# Designing a minibinder against the neck protein

The target is the neck protein, or possibly one domain of it: MANDVVSFRNSINAWIDGVTEGVELIVEGTLTKAANDIVKLSPVDTGRFRGNWQATGNSPASQSLNNYDPDGNETRNSLRRQIYALARDNNTNVIYITNRLDYAQGLEFGSSNQAPSGVLGVVQKRLGRYFAEAVQEAKRAL

The starting design is an 85-residue minibinder: MSLKFTYPGFEAEIVGDNQLEQLQAFKNKGKLSEEERELMAAFYYLILYGDDSTLEKFRKELSKESFEELKKDYEQYKKFLKEDD

The predicted pose of the binder on its target:
């Protein structure tokens, strides 16, 4: 009884130092999956809205980009690289994935059904799934 | 305001309205107390390496409040495992 508790406590202390990499992988994986779907589900049109997703640390992006990415491939790759670095940066406490363009103004989305149920609504519903998938991927990489 | 996704040491929040679209994810909300660090380590140990029997071992190692939070977070995590299946 007492020996089991002490032994288990010592095992937990050893893992405290070991969970940092796992957490980084999970944060990276969860946010990369969310970012991919955010971009994929964004309206295409000229590619301007889709191309204006930015990932930053500690403050949201403050300016829009003069960027058009109809396929979304360059934006997704950029977000992946940004998230990878931010997840591992000890000075980053908050990661923002931000689009400074007015979604409703640029794409004729004015209805609350489209804006809340569109990109953000879908991603919100999937956050737990992204997290669980990221955990399974982290288990394989550790 | 969007609903939050919250686990120990990691929060994600989607914030958007008809004028601004953003996802906020909180890696750390500042320095963690020793108790918060223990909860975070226990949670990630549990989901990375443990199972239901591992959860009960934490009952003796954490405060009552931290254990109940761990249990809640673990049950939430397990729900999303089931939903993927």
């Amino acid at each position: 009884m007492a020996n089991d508790v002490v032994s288990f406590r010592n095992s937990i202390n050893a893992w405290i130092d070991g969970v940092t990499e796992g957490v980084e992988l999970i944060v990276e994986g969860t946010l990369t999956k969310a970012a991919n779907d955010i971009v994929k589900l964004s309206p295409v049109d000229t590619g301007r809205f889709r191309g204006n997703w930015q990932a930053t640390g500690n403050s949201p992006a403050s300016q829009s980009l003069n960027n058009y990415d109809p396929d979304g491939n360059e934006t997704r790759n950029s977000l992946r690289r940004q998230i990878y670095a931010l997840a591992r940066d000890n000075n980053t406490n908050v990661i923002y994935i931000t689009n400074r363009l007015d979604y409703a103004q640029g794409l004729e989305f004015g209805s609350s059904n489209q804006a809340p149920s569109g990109v953000l609504g879908v991603v919100q519903k999937r956050l737990g799934r992204y997290f669980a998938e990221a955990v399974q991927e982290a288990k394989r990489a550790l | 305001m969007s609903l939050k996704f919250t686990y120990p040491g990691f929060e994600a929040e989607i914030v958007g309205d008809n004028q601004l679209e953003q996802l906020q994810a909180f890696k750390n909300k500042g320095k963690l107390s020793e108790e918060e660090r223990e909860l975070m380590a226990a949670f990630y140990y549990l989901i990375l390496y443990g199972d239901d029997s591992t959860l009960e071992k934490f009952r003796k190692e954490l405060s009552k409040e931290s254990f109940e939070e761990l249990k809640k977070d673990y049950e939430q995590y397990k729900k999303f495992l089931k939903e993927d299946d």

All structures and outcomes here are computed by comparing predicted interfaces, and none is measured.

## The pairing strand and its neighbors

The first design combines A25W and K27L, and predicted binding is essentially unchanged. Both positions lie on the binder's third strand, which pairs with a target strand. Ala25 sits against target Leu31 and makes a backbone hydrogen bond to Ile95, while Lys27 bonds to the target backbone at Leu86, Ala87, Asp89 and Thr92. In the shifted binder, Trp25 only grazes target Asn93 and Val94, and Leu27 finds no lasting partner. These losses do not explain the even result, and the starting design stays.

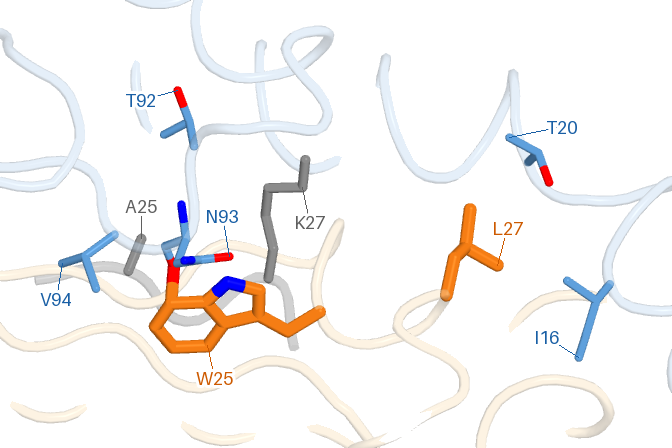
A25W and K27L near target Thr92, Asn93 and Val94, with the old binder overlaid on the new pose, old side chains in gray, new ones in orange and target residues in blue. Each close-up shows one of several predicted models, with close polar atoms joined by dashes; the text counts only contacts that most of the models share.

N28D with R37Q ranks level with the starting design. Asp28, in the loop after the third strand, gains a backbone hydrogen bond to target Asn93, while Gln37 in the first helix loses the arginine's faint contact with target Ile16. Neither substitution is kept.

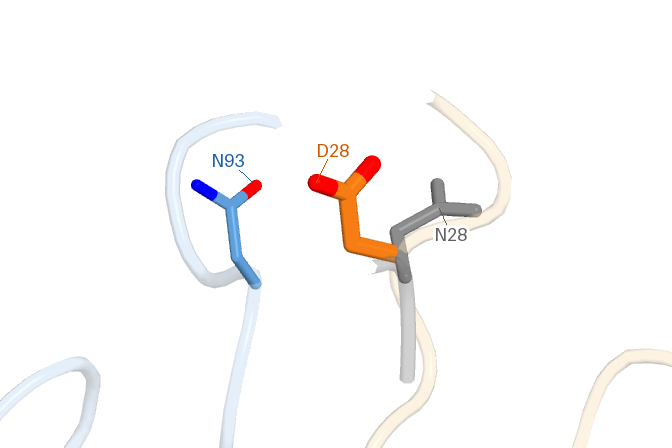
N28D beside target Asn93.

G16A with L23I is predicted to improve binding. Ala16, on the second strand, brushes target Ser117 and Leu120, where glycine had no regular contact. Ile23 keeps the leucine's contact with target Ile38 and its backbone bond to Ile97, though it packs less against the latter. Isoleucine's branched side chain favors strand geometry and may steady the pairing, but either substitution could be responsible. This becomes the best design so far.

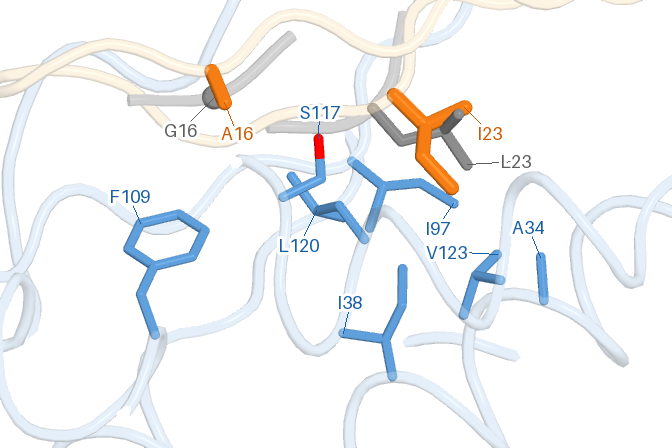
G16A and L23I among target Ile38, Ile97, Ser117 and Leu120.

Adding L3K, K27L and F80D brings a predicted gain. Leu27 gives up the lysine's bonds to the target loop but settles against target Val27, Asn93 and Ile95, a largely nonpolar site that suits it. The binder's Lys29 now bonds to the backbone of target Ala87, taking over part of the old role. Lys3, near the binder's N-terminus, replaces packing against target Gln124 with a backbone hydrogen bond, and Asp80 in the third helix lies against target Gly128 as phenylalanine did. The credit cannot be divided, and all three are carried forward. Since Leu27 made no such contacts alongside Trp25, its fit seems to depend on its neighbors.

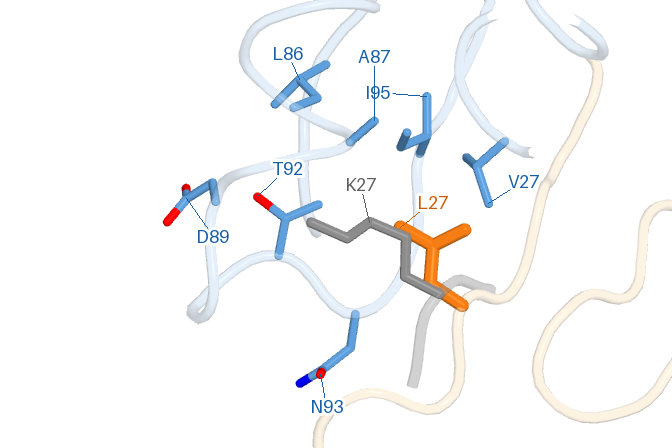
K27L with target Val27, Asn93, Ile95 and the stretch from Leu86 to Thr92.

A12S with F26Y scores below the best design so far and is dropped. Ser12, on the second strand, trades a light touch on target Leu127 for a hydrogen bond to Gln124, and Tyr26 meets target Val94 just as phenylalanine does. However, binder Ile23 leaves target Ile38, and binder Lys29 loses its bond to Ala87. The new polar contact may not make up for these losses.

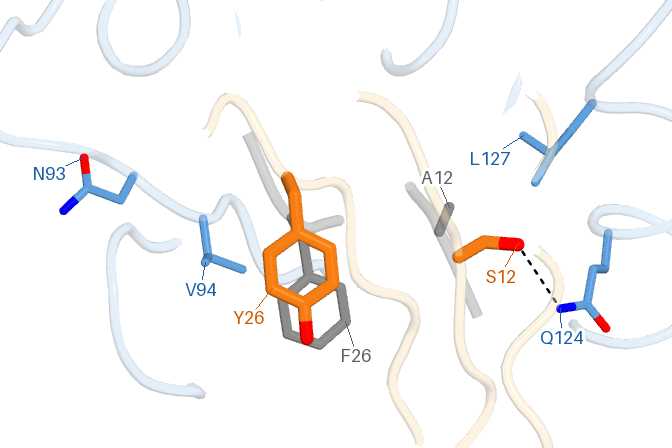
A12S and F26Y with target Val94, Gln124 and Leu127.

## The helical face and the loop after the strand

L20Y, A41K and Y44T together are predicted to impair binding, and none is kept. Tyr20, on the third strand, retains the contact with target Arg100. In the first helix, Tyr44 spans target Val19, Val23, Ile26 and Phe131, whereas the short threonine reaches only the valines. Lys41 moves from alanine's site at target Phe8, Trp15 and Ile16 to Ile16 and Val19. Losing the ring and placing a charge against a hydrophobic surface are both plausible costs.

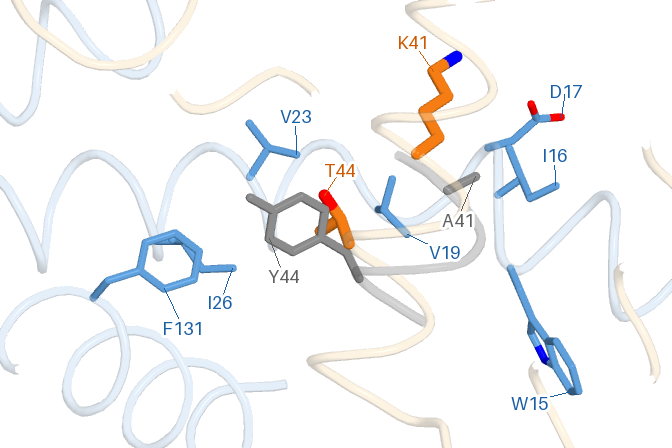
A41K and Y44T facing target Trp15, Ile16, Val19, Val23, Ile26 and Phe131.

E61R with D80L leaves predicted binding about where it was, so the best design so far stands. Arg61, in the second helix, rests against target Phe8 as glutamate does, and Leu80 stays against target Gly128. Neither contact appears to need a negative charge.

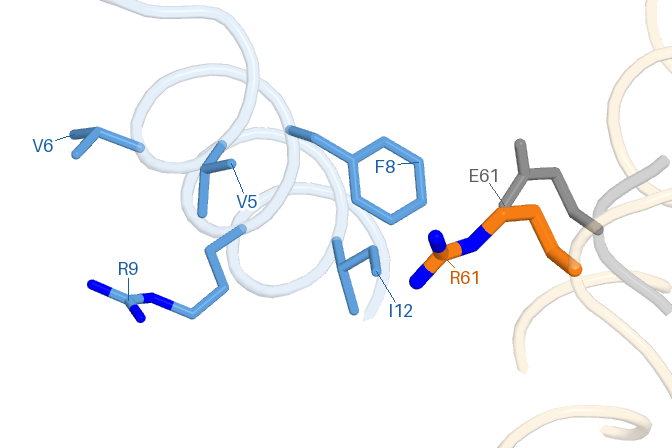
E61R near target Val5, Val6, Phe8, Arg9 and Ile12.

A16V with I23A ranks far worse and is set aside. The binder adopts another pose, in which Val16 has no stable partner and Ala23 only skims target Val23 and Val27. The contacts of Ile23 with target Ile38 and Ile97 are gone, including the backbone bond. A large aliphatic side chain here probably helps anchor the strand, although Val16 may share the blame.

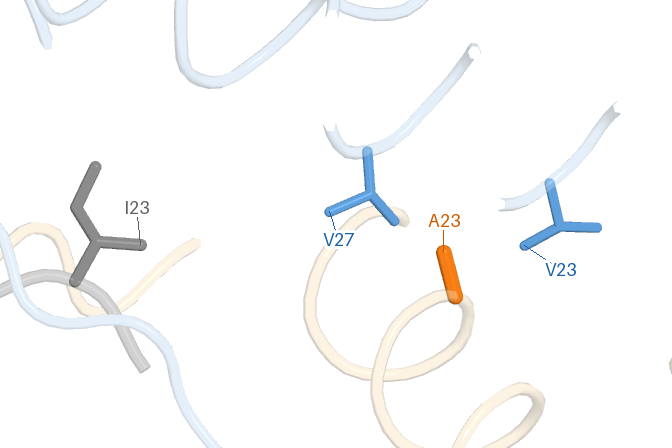
I23A near target Val23 and Val27, with the old binder overlaid on the new pose.

D17L, K29I and F43L also produce a large predicted loss and are discarded. Position 17, on the second strand, is off the interface with either residue. Ile29 cannot donate the lysine's hydrogen bonds to the backbone of target Ala87 and Asp89, and lies against target Val23 instead. Leu43, in the first helix, loses the phenylalanine's contact with target Phe131. Either the lost loop bonds or the lost aromatic contact could matter.

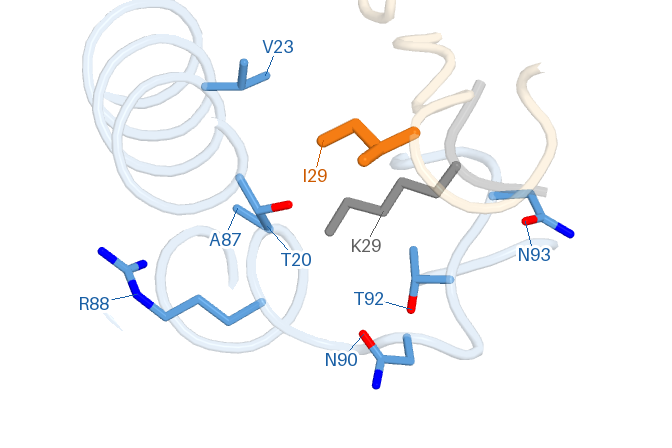
K29I with target Val23, Ala87, Arg88, Asn90 and Thr92.

K29R with K57E scores above the best design so far and takes its place. Arg29 extends the lysine's backbone bonding from target Ala87 and Asp89 to Leu86 and Thr92, the same set that Lys27 engaged at the start. Arginine's broad array of hydrogen bond donors suits the carbonyls exposed where a helix ends. Glu57, in the second helix, keeps the contact with target Val5, and binder Gln22 gains a hydrogen bond to target Thr98. Arg29 is the more visible explanation, but it is not tested alone.

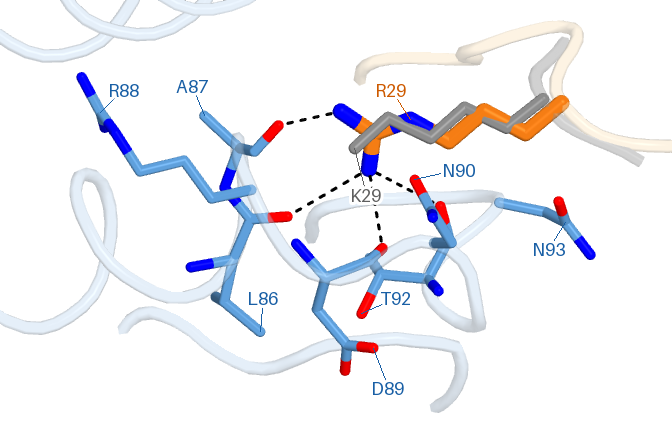
K29R beside the target stretch from Leu86 to Asn93.

## The start of the pairing strand and position 80

Y7L with L20D ranks worse and is not retained. Leu7, on the first strand, loses the tyrosine's contact with target Phe131, and Asp20 loses the leucine's slight contact with target Thr98 and Arg100. The binder shifts, taking its Phe5 away from target Leu127, Gly128 and Phe131. The ring at position 7 may help hold this strand in place.

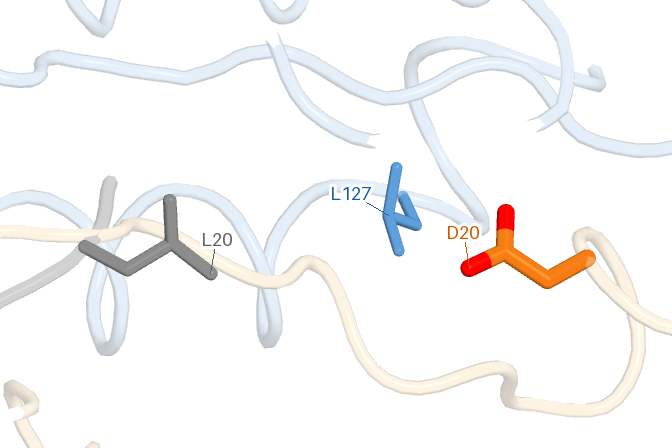
L20D with the old binder overlaid on the new pose and target Leu127 drawn.

With L20D and Q24L, predicted binding holds roughly steady, and the best design so far remains. Asp20 comes near the like-charged target Asp102. Position 24 leaves target Tyr96 to lie against Leu120 and make the backbone bond to Ile97, while binder Glu21 exchanges its backbone bond to target Asn99 for a salt bridge with Arg100. The strand seems to have slid into another register of similar predicted quality. Asp20 is therefore tolerable in at least one setting.

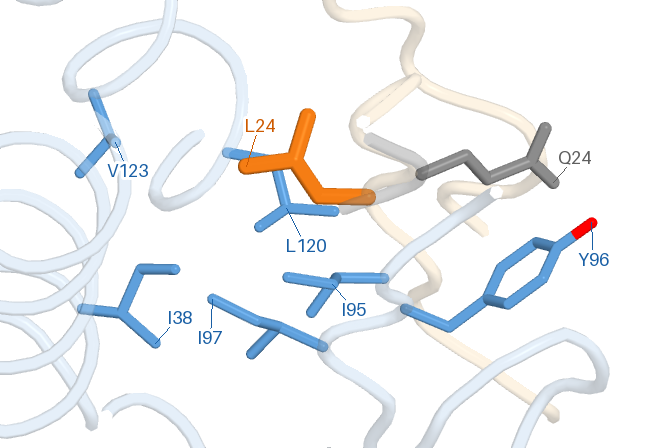
Q24L among target Ile38, Tyr96, Ile97 and Leu120.

L20D and Q24L joined by D80Y score far below the best design so far and are not adopted. Asp20 again approaches target Asp102, Leu24 again meets Ile97 and Leu120, and Tyr80 lies against target Gly128 as aspartate does. Only D80Y separates this design from the previous one, so tyrosine accounts for the predicted loss in this background, though its contacts do not show why.

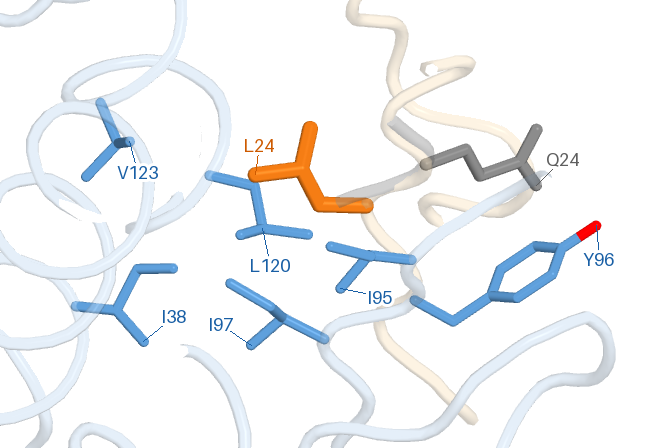
Q24L with target Ile95, Tyr96, Ile97, Leu120 and Val123.

L20D with D80Y reduces predicted binding, and this pair is dropped too. The binder takes a different pose, with Asp20 away from the target and Tyr80 still at target Gly128. The result is consistent with a cost from tyrosine, although this comparison cannot separate it from Asp20.

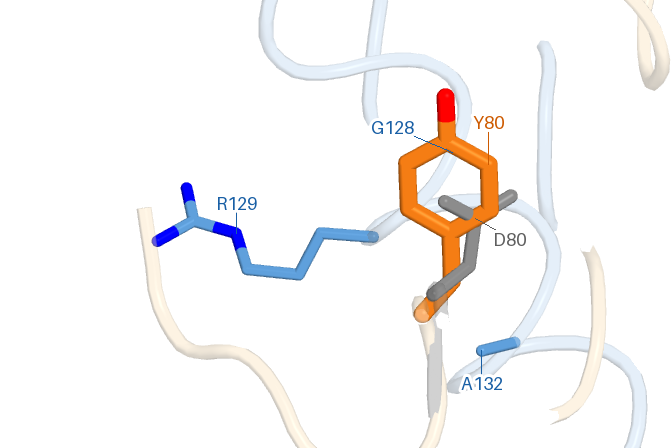
D80Y beside target Gly128, Arg129 and Ala132.

## Contacts across the helices and sheet

Y7L, E57L and E61V score below the best design so far and are left out. Leu7 does reach target Phe131 this time, but binder Phe10 loses it. Leu57 gives up the contact with target Val5, and Val61 keeps target Phe8 and the backbone bond to Arg9 while losing Val5 and Val6. Long side chains may reach the target's N-terminal residues better than these more hydrophobic ones.

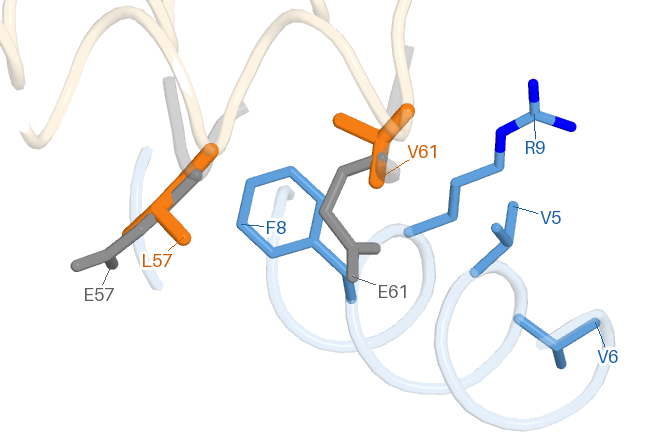
E57L and E61V near target Val5, Val6, Phe8 and Arg9.

F10H, A42L and I47M give a predicted loss and are not kept. Phe10, on the second strand, is nestled among target Val27, Thr30, Leu31 and Phe131, whereas His10, in a changed pose, only brushes target Asn99 and Glu108. In the first helix, Leu42 moves from target Phe8 to Ile12, and Met47 keeps Val135 but loses Phe131. Polar histidine is probably a poor match for the greasy site, though the helix substitutions may contribute.

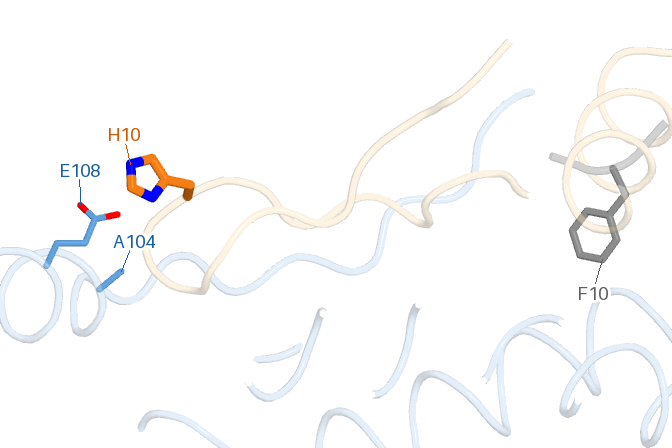
F10H near target Ala104 and Glu108, with the old binder overlaid on the new pose.

E21N, A41Q and E61S are predicted to impair binding, so the best design so far is retained. The pose changes, and Asn21 loses the glutamate's contacts with target Trp53 and Leu120 along with the backbone bond to Asn99. Gln41 only grazes target Trp15 and Ile16, where alanine sat against Phe8 and Trp15, and Ser61 leaves the target's N-terminal residues. With separate regions disturbed, no single cause can be named.

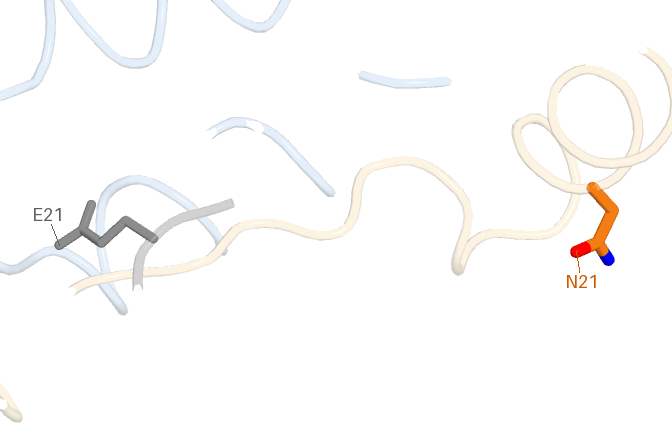
E21N with the old binder overlaid on the new pose and no target residue near enough to draw.

G30S with D80Y ranks worse and is not carried forward. Loop position 30 is off the interface before and after, and Tyr80 keeps the contact with target Gly128. The binder shifts, and its Glu21 loses target Leu120 and the bond to Asn99. Every design with Tyr80 ranks worse, though here the loss of glycine's flexibility could also contribute.

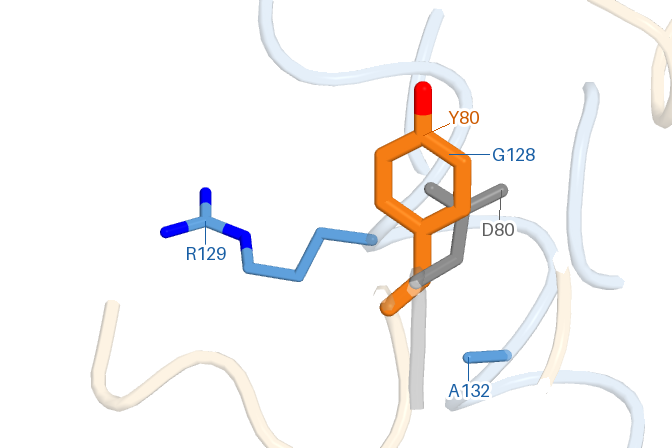
D80Y facing target Gly128, Arg129 and Ala132.

## What the target wants

The best design overall carries L3K, G16A, L23I, K27L, K29R, K57E and F80D. It ranks far above the start, and its interface is predicted with confidence: MSKKFTYPGFEAEIVADNQLEQIQAFLNRGKLSEEERELMAAFYYLILYGDDSTLEEFRKELSKESFEELKKDYEQYKKDLKEDD

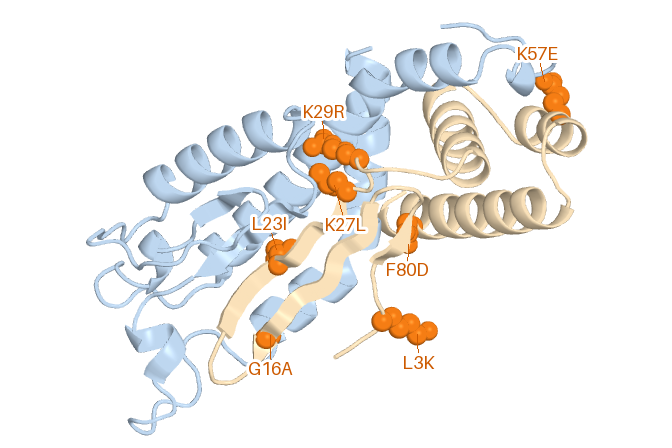
The final complex, with the target in pale blue, the binder in pale orange and the side chains that differ from the start as orange spheres.

The predictions favor a binder strand whose positions 21, 23, 25 and 27 pair with the backbone of target Asn99, Ile97, Ile95 and Asn93. The preferred side chains are glutamate at 21, reaching target Trp53 and Leu120, isoleucine at 23 against Ile38, alanine at 25 against Leu31, and leucine at 27. Just beyond the strand, they favor a long hydrogen bond donor for the target backbone between Leu86 and Thr92, with Arg29 in the best design.

The target's helical face is modelled as wanting hydrophobic cover. Binder Phe5, Tyr7, Phe10, Phe43, Tyr44, Ile47 and Tyr77 surround target Phe131, small Ala41 fits against target Phe8 and Trp15, and long side chains at 57 and 61 reach the target's N-terminus. Most of these preferences are inferred from combined substitutions.

The predictions argue against shrinking position 23, giving up the aromatic rings around target Phe131, putting large polar residues at 41, or removing the donor at 29. They also disfavor tyrosine at 80, where aspartate and leucine both appear acceptable.